# A nanobody interface on a Petrotoga alcohol dehydrogenase

A phenylalanine on a strand of the target stands out in this site, among leucine and valine side chains and many charged residues. The target is a protein listed as an alcohol dehydrogenase from unclassified Petrotoga, possibly one domain of it, and the binder is a nanobody (VHH). All structures and binding outcomes here were predicted by computation, and none came from an experiment.

Target sequence: MLAGGLGTRLRPLTYAVPKPLLPIGEKPIIERIIENLKKQGIINFYISINYKGEMIKNYLKEGETLGVNIHYVEEKVFTGTAGPILHLPDNLQGDLVIYNGDVLSNIDLKRLHELLEEGQFDFVISSVKKEDYIDFGVLEFDENSKCLLGWKEKPTLYFYLNTGIYGIKKETIEFIKSQKEKNIQLSMPDLWSLLMEKGKKIGIYEHDGEWFDIGKMDEYLRVNKEVEK

Starting nanobody: QVQLQESGGGLVQAGGSLRLSCAASGSILRFYRMGWYRQAPGKQRELVAHSFLGIIDKYADSVKGRFTISRDNAKNTVYLQMNSLKPEDTAVYYCNAVKDLGGGRYEDYWGQGTQVTVSS

Predicted complex (target, then binder):
């Protein structure tokens, strides 16, 4: 679900232009994403837009110039990161990739889809591993008793970050739509909680490449610097 | 240590085509940028083409429209399709990969090169 958000993290750059239309080099980010997904065999797109989505529609139209098919999911208000799922058509022909419009990544969607199928998952979250080195001893203690519980000397900490790129089975989309009314607020964490509560399996796809959150100004500027080299 | 091995060079007549390959010893998904440079005798090494993440491609003006960079992630290989070759394309072609080390630091990896010779 490519985002039509207001671009608050890039506010000075997005005040007059919707965030998906911000340039990376000579092309808007949304066009870069579509071209990359097309290279991986994605031809049919559902793009979530809100009341300010007319610029996005006017730029992309129905996807003719990009050689793809674009269907818009129009919402009057922002319904959260997972809310647009509720507005997908009822007769989808297959599984979907949900892609946050603020993300540039060289993720292998074929492998994502293979995990979804072969792991028999209902939903898959793509993740990147982040390492933080701490150049000090790290203490663990009981804050009530003030007693030392343990320590690690100069540890490397590992975190598995949510990338905003997901695989979802068609049947899982149908299930979600059966559980929730349209136009409610639904975040991805809320969706994950619902799925787990209902006994659905959520898998993790570990992406071993690059991922940029270009909703952050420093990441946006860094990517543009690399593109201009 | 990542190793890059070029192949596919050779002798070709003007107007002909060649496809260069660059096989990496590890995943090419871990590189910010991969591409091709070339060096003719007595000249400096120059950019031919590179791709940021395999998503955003850049070409030298002299090859734009004739050369195409591509990749196969499963084979960890980057390609350069060279069409409508001209004698001035004669050079040693080098595969390059750039890895982000963090903190504004980058590491370059180079192959040993493959000779392309275009006869008139």
């Amino acid at each position: 679900m490519l985002a039509g958000g207001l671009g608050t993290r890039l506010r000075p750059l997005t005040y007059a232009v919707p965030k998906p239309l911000l340039p990376i080099g000579e092309k808007p980010i949304i066009e870069r994403i579509i071209e990359n997904l097309k290279k991986q065999g994605i031809i049919n797109f559902y793009i979530s837009i809100n009341y300010k989505g007319e610029m996005i529609k006017n730029y992309l139209k129905e996807g003719e110039t990009l050689g793809v098919n674009i269907h818009y999911v129009e919402e009057k208000v922002f319904t959260g990161t997972a809310g647009p799922i509720l507005h997908l058509p009822d007769n989808l022909q297959g599984d979907l990739v949900i892609y946050n419009g603020d993300v540039l990544s060289n993720i292998d969607l074929k492998r994502l889809h293979e995990l979804l199928e072969e792991g028999q998952f209902d939903f898959v979250i793509s993740s990147v591993k982040k390492e933080d080195y701490i150049d000090f001893g790290v203490l663990e203690f009981d804050e009530n008793s003030k007693c030392l519980l343990g320590w690690k000397e100069k540890p490397t900490l590992y975190f598995y970050l949510n990338t905003g790129i997901y695989g979802i089975k068609k049947e899982t989309i149908e299930f979600i739509k059966s559980q929730k009314e349209k136009n409610i607020q639904l975040s991805m964490p809320d969706l994950w909680s619902l799925l787990m509560e209902k006994g659905k399996k959520i898998g993790i796809y570990e992406h071993d490449g690059e991922w940029f959150d270009i909703g952050k100004m420093d990441e946006y500027l860094r990517v543009n610097k690399e593109v201009e080299k | 240590q990542v190793q890059l091995q070029e192949s596919g060079g050779g002798l070709v007549q003007a107007g002909g085509s060649l496809r260069l390959s660059c096989a990496a010893s590890g995943s090419i998904l871990r590189f910010y940028r991969m591409g091709w440079y070339r060096q003719a005798p007595g000249k400096q090494r120059e950019l031919v083409a590179h791709s940021f993440l395999g998503i955003i491609d850049k070409y030298a003006d002299s090859v734009k429209g004739r050369f195409t960079i591509s990749r196969d992630n499963a084979k960890n290989t980057v390609y350069l399709q060279m069409n409508s070759l001209k004698p001035e394309d004669t050079a040693v072609y080098y595969c390059n990969a750039v890895k982000d080390l963090g903190g504004g630091r980058y590491e370059d990896y180079w192959g040993q090169g493959t000779q392309v010779t275009v006869s008139s």

Residues are numbered sequentially along each chain, not by an antibody scheme. Each edit was made to the working design, meaning the best one up to that point.

## CDR2 and CDR1 at the edges of the site

Ile56Tyr, in the nanobody's CDR2, was predicted to be severely damaging. Ile56 had rested against the target's Ile24, Arg32 and Val227, whereas the tyrosine design could not be placed reliably. The ring may have been too large for that space.

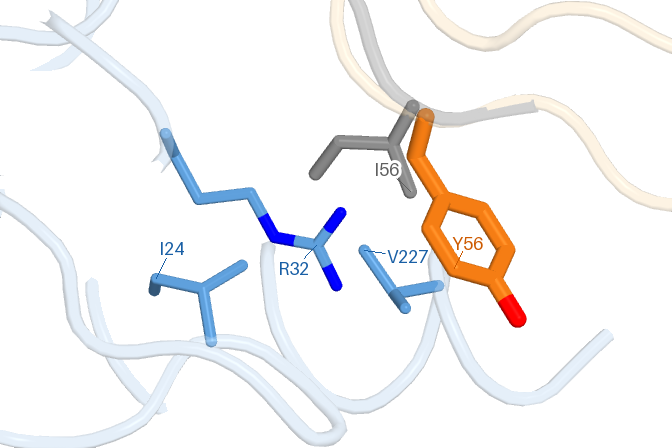
Ile56Tyr, with the old side chain in gray, the new one in orange and target residues Ile24, Arg32 and Val227 in blue. In every panel, a dashed line is a polar contact in that particular model; the text goes by what most predictions agree on, which may be fewer bonds.

Leu29Met, in CDR1, increased predicted affinity and gave the new working design. Both residues lay against the target's Asn106 and hydrogen-bonded to it through their backbone, so the contacts did not explain the gain.

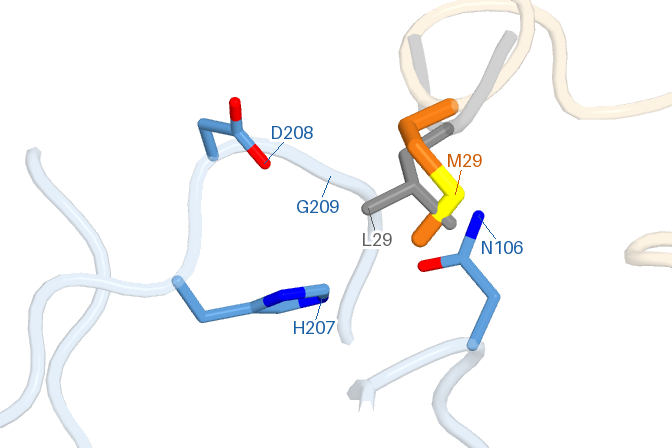
Leu29Met beside target residues Asn106, His207, Asp208 and Gly209.

With Lys58Asn, the nanobody was predicted to bind more weakly. Lys58 had lain along the target's Glu228 and hydrogen-bonded to its backbone. Asparagine only grazed target residues Val227, Glu228 and Lys229, probably because it lacked the reach.

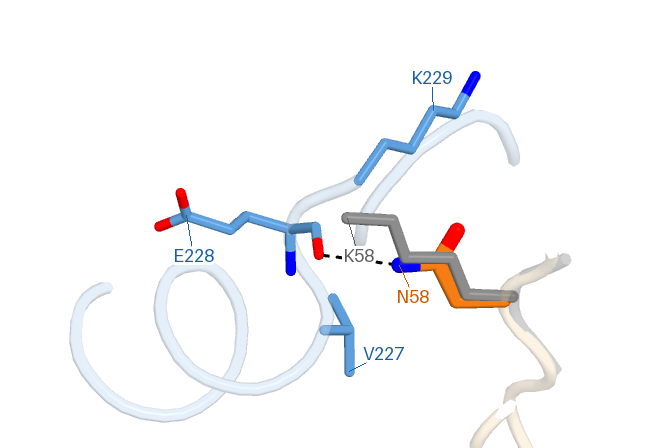
Lys58Asn with target residues Val227, Glu228 and Lys229.

Ile56Tyr, repeated with Met29 in place, again cut predicted affinity sharply. Isoleucine's contacts with the target's Ile24, Arg32 and Val227 gave way to an uncertain binding arrangement, so the change in CDR1 offered no rescue.

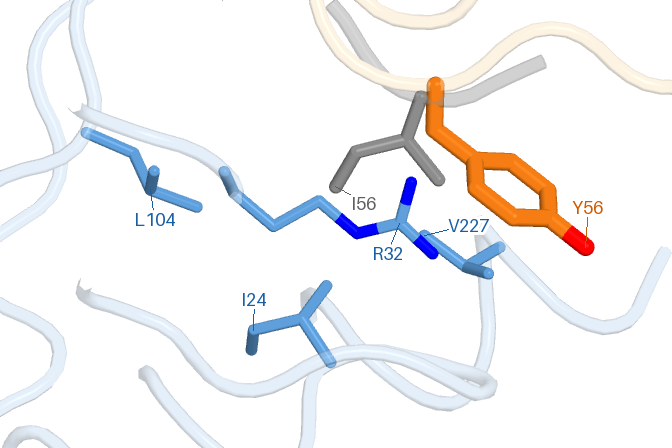
Ile56Tyr among target residues Ile24, Arg32, Leu104 and Val227.

## The target's strands and neighbouring polar residues

Leu53Lys, in CDR2, was predicted to be highly damaging. Leu53 had nestled among the target's Leu104, Ser105, Asn106, Glu210 and Phe212, and no dependable complex emerged with lysine. Burying a charge beside leucine and phenylalanine probably cost more than the nearby glutamate could repay.

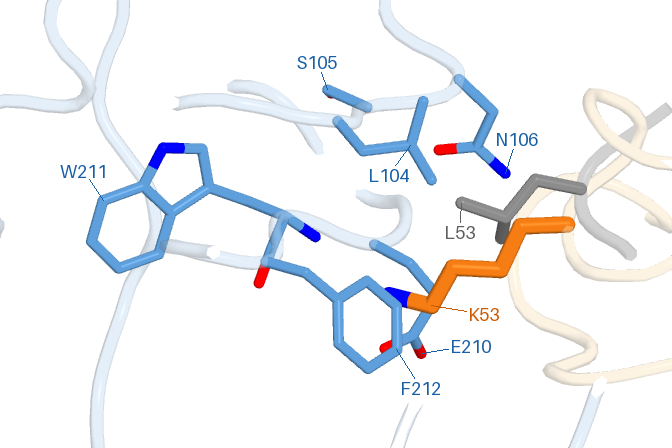
Leu53Lys laid onto the earlier design's pose, with target residues including Leu104, Glu210 and Phe212.

Met29Gln lowered predicted affinity. Glutamine kept the backbone hydrogen bond to the target's Asn106 and added a bond to that residue's backbone, but lost methionine's close fit against it. Polar contacts appeared elsewhere, including a salt bridge from binder Asp57 to target Lys39, while binder Phe52 and Leu53 lost contact with target Leu104. The new bonds apparently did not make up for the lost packing.

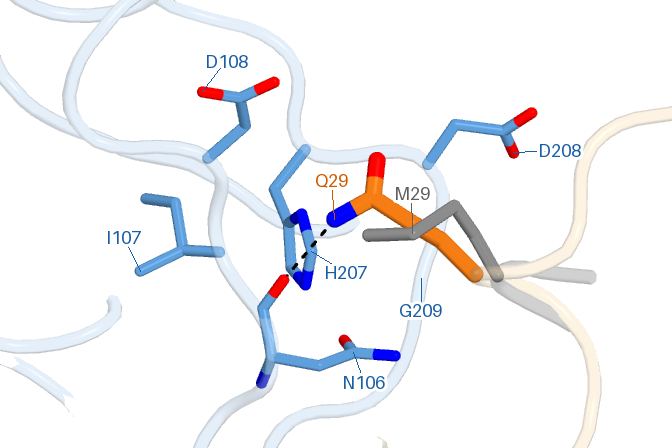
Met29Gln near target residues Asn106, His207 and Asp208.

The Tyr32Lys design was expected to bind more weakly. In CDR1, Tyr32 had leaned on the target's Phe212 and Glu226 and hydrogen-bonded to the latter. Lysine stayed against Glu226 and formed a salt bridge with it but lost Phe212, suggesting that contact between the rings was worth more than the charge pair.

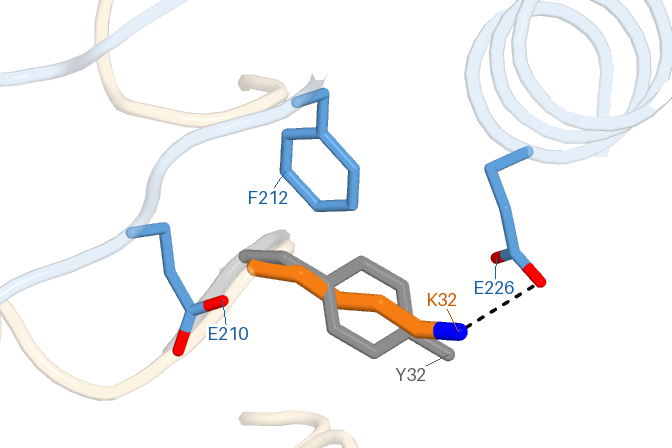
Tyr32Lys with target residues Glu210, Phe212 and Glu226.

Asp100Glu, in CDR3, was predicted to be tolerated, with affinity about unchanged. Either acid formed a salt bridge with the target's Arg222, and a new contact between binder Arg30 and target Gly209 brought no evident benefit. The working design kept Asp100.

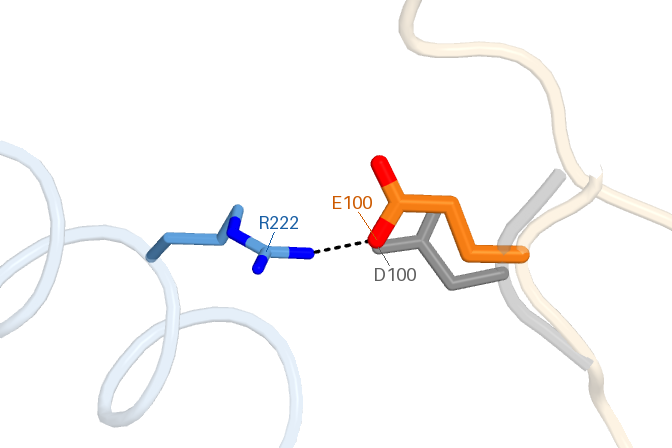
Asp100Glu and target residue Arg222.

Leu53Tyr caused a large decrease in predicted affinity. Leucine's seat between the target's Leu104 and Phe212 was lost, with no trustworthy placement of the nanobody to replace it. Tyrosine is uncharged, so size and shape seemed to matter here as well.

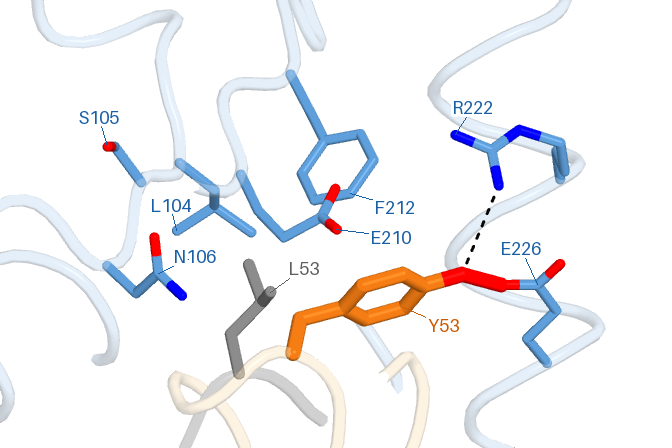
Leu53Tyr with target residues including Leu104, Asn106, Glu210 and Phe212.

## Along the target's C-terminal helix

Lys58Gln was predicted to be damaging. Glutamine settled against the target's Val227 and gave up lysine's hydrogen bond to the Glu228 backbone. Binder His50 gained contacts with target Val227 and Lys229, apparently without compensating. Neither amide replaced lysine, which pointed to a need for its length, its charge or both.

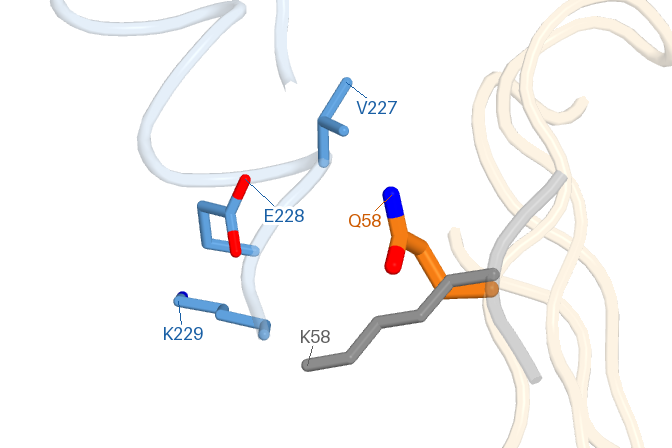
Lys58Gln beside target residues Val227, Glu228 and Lys229.

After Phe52Leu, in CDR2, predicted affinity decreased. The ring had spanned the target's Leu104, Phe212, Val223, Glu226 and Val227, while leucine reached only Glu226 and Val227. Binder Lys58 gained a salt bridge to target Glu228, but the smaller side chain probably left too much hydrophobic surface uncovered.

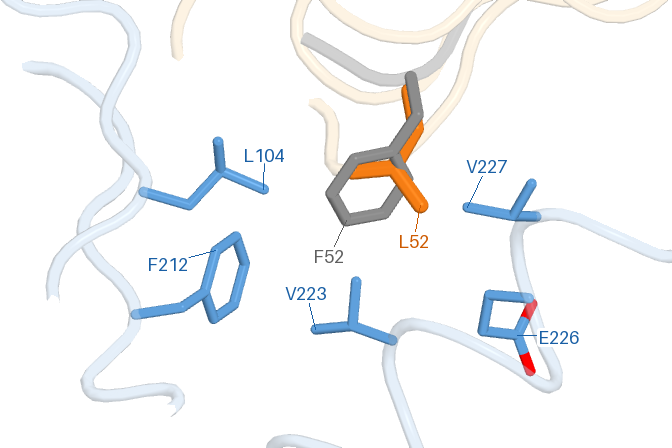
Phe52Leu with target residues Leu104, Phe212, Val223, Glu226 and Val227.

Tyr32Phe was predicted to be advantageous and joined Met29 in the working design. The ring remained against the target's Phe212 and Glu226. Its hydrogen bond to Glu226 went with the hydroxyl, but binder Tyr106 now touched and hydrogen-bonded to that glutamate. Position 32 thus seemed to need only the ring, with CDR3 supplying the polar partner.

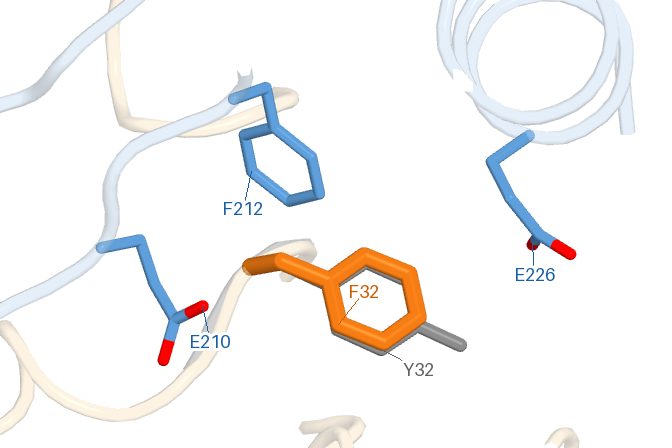
Tyr32Phe beside target residues Glu210, Phe212 and Glu226.

## The polar rim facing CDR1 and CDR3

Met29Leu, a return to the starting residue, weakened predicted binding. Contacts with the target's Asn106 were unchanged, and binder Phe32 gained one with target Glu210, so the contacts again left the result unexplained. The preference for methionine held with either ring at position 32.

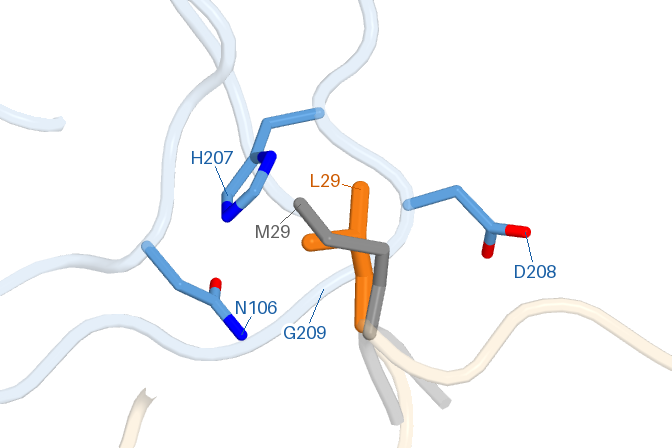
Met29Leu with target residues Asn106, His207, Asp208 and Gly209.

With Asp100Asn, the nanobody was predicted to bind far more weakly. The salt bridge to the target's Arg222 disappeared, leaving asparagine in faint contact with target Glu210, and binder Tyr106 lost its hydrogen bond to target Glu226. Since glutamate had been tolerated, negative charge appeared more important than exact length.

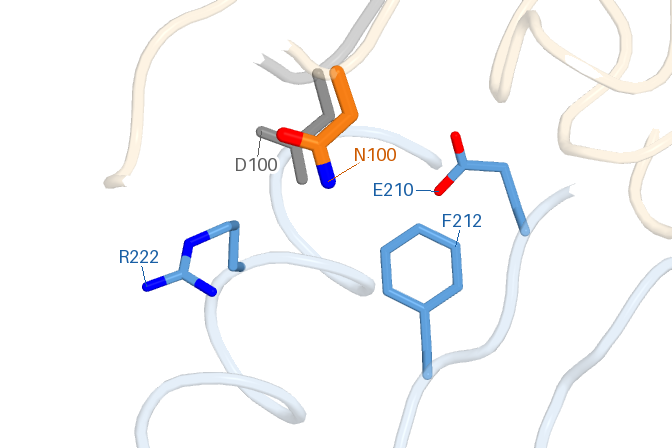
Asp100Asn near target residues Glu210, Phe212 and Arg222.

## The tip of CDR2

The Ile55Tyr design was predicted to bind more tightly and became the working design. Ile55 had touched the target's Asn36 and Leu104. Tyrosine kept Asn36, exchanged Leu104 for target Arg32 and hydrogen-bonded to the backbone of target Ser105. Linking helix and strand in this way may have outweighed the loss of Leu104, which binder Phe52 also ceased to touch.

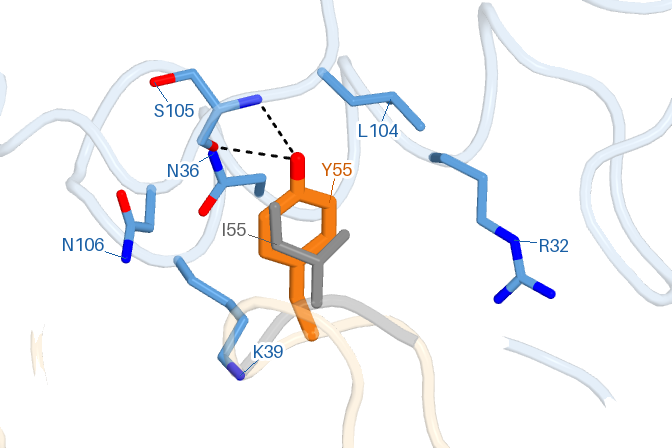
Ile55Tyr with target residues including Arg32, Asn36, Leu104 and Ser105.

Ile56Gln sent predicted affinity steeply down. Isoleucine had fitted against the target's Ile24, Arg32 and Val227, but glutamine yielded no convincing complex. Together with the tyrosine result, this suggested a spot suited to a compact, nonpolar side chain.

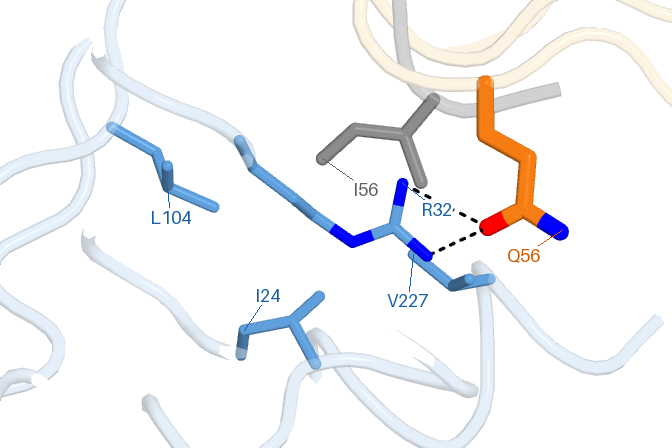
Ile56Gln among target residues Ile24, Arg32, Leu104 and Val227.

Leu53Asp was predicted to be very damaging. Leucine had still occupied the patch around the target's Leu104 and Phe212, whereas aspartate left the nanobody's position unresolved. A short acid would cover that surface poorly and might repel target Glu210. Like lysine and tyrosine, it also brought a polar group to a position that seemed to favor hydrocarbon.

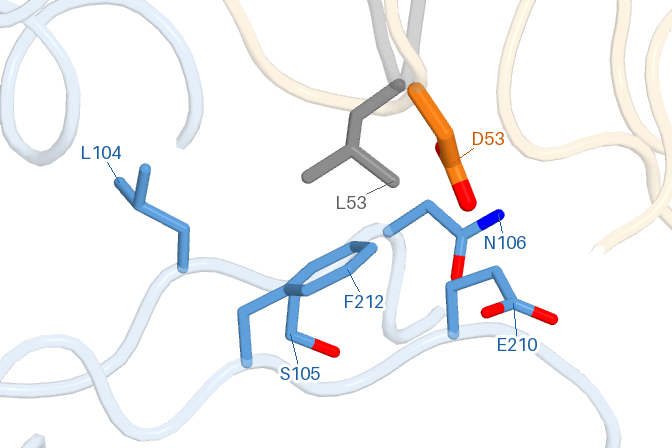
Leu53Asp laid onto the earlier design's pose, with target residues Leu104, Ser105, Asn106, Glu210 and Phe212.

## The whole interface

The best design overall carried Leu29Met/Tyr32Phe/Ile55Tyr. It was predicted to bind far more tightly than the starting nanobody, and its interface was modelled with confidence.

Final nanobody: QVQLQESGGGLVQAGGSLRLSCAASGSIMRFFRMGWYRQAPGKQRELVAHSFLGYIDKYADSVKGRFTISRDNAKNTVYLQMNSLKPEDTAVYYCNAVKDLGGGRYEDYWGQGTQVTVSS

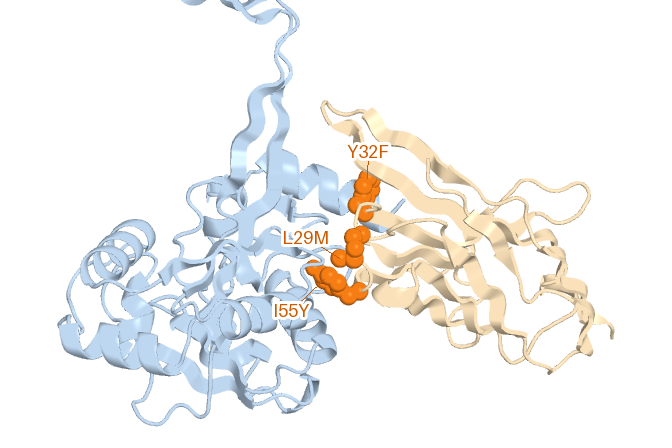
The final complex, with the target in pale blue, the binder in pale orange and the Leu29Met/Tyr32Phe/Ile55Tyr side chains as orange spheres.

The predictions favored a binder with a closely fitted hydrophobic centre: Leu53 against the target's Leu104 and Phe212, Ile56 against its Ile24 and Val227, and phenylalanines at binder positions 32 and 52 against its Phe212 and C-terminal helix. Around that centre, they favored methionine at binder position 29, tyrosine at 55, lysine at 58 to reach target Glu228, and either acid at 100 to pair with target Arg222.

The changes to avoid most, by these predictions, were charged, polar or bulky replacements at binder positions 53 and 56 and loss of the charge at 100. Removing the ring at 32 or 52, or placing an amide at 29 or 58, carried smaller predicted costs, even where new polar contacts formed.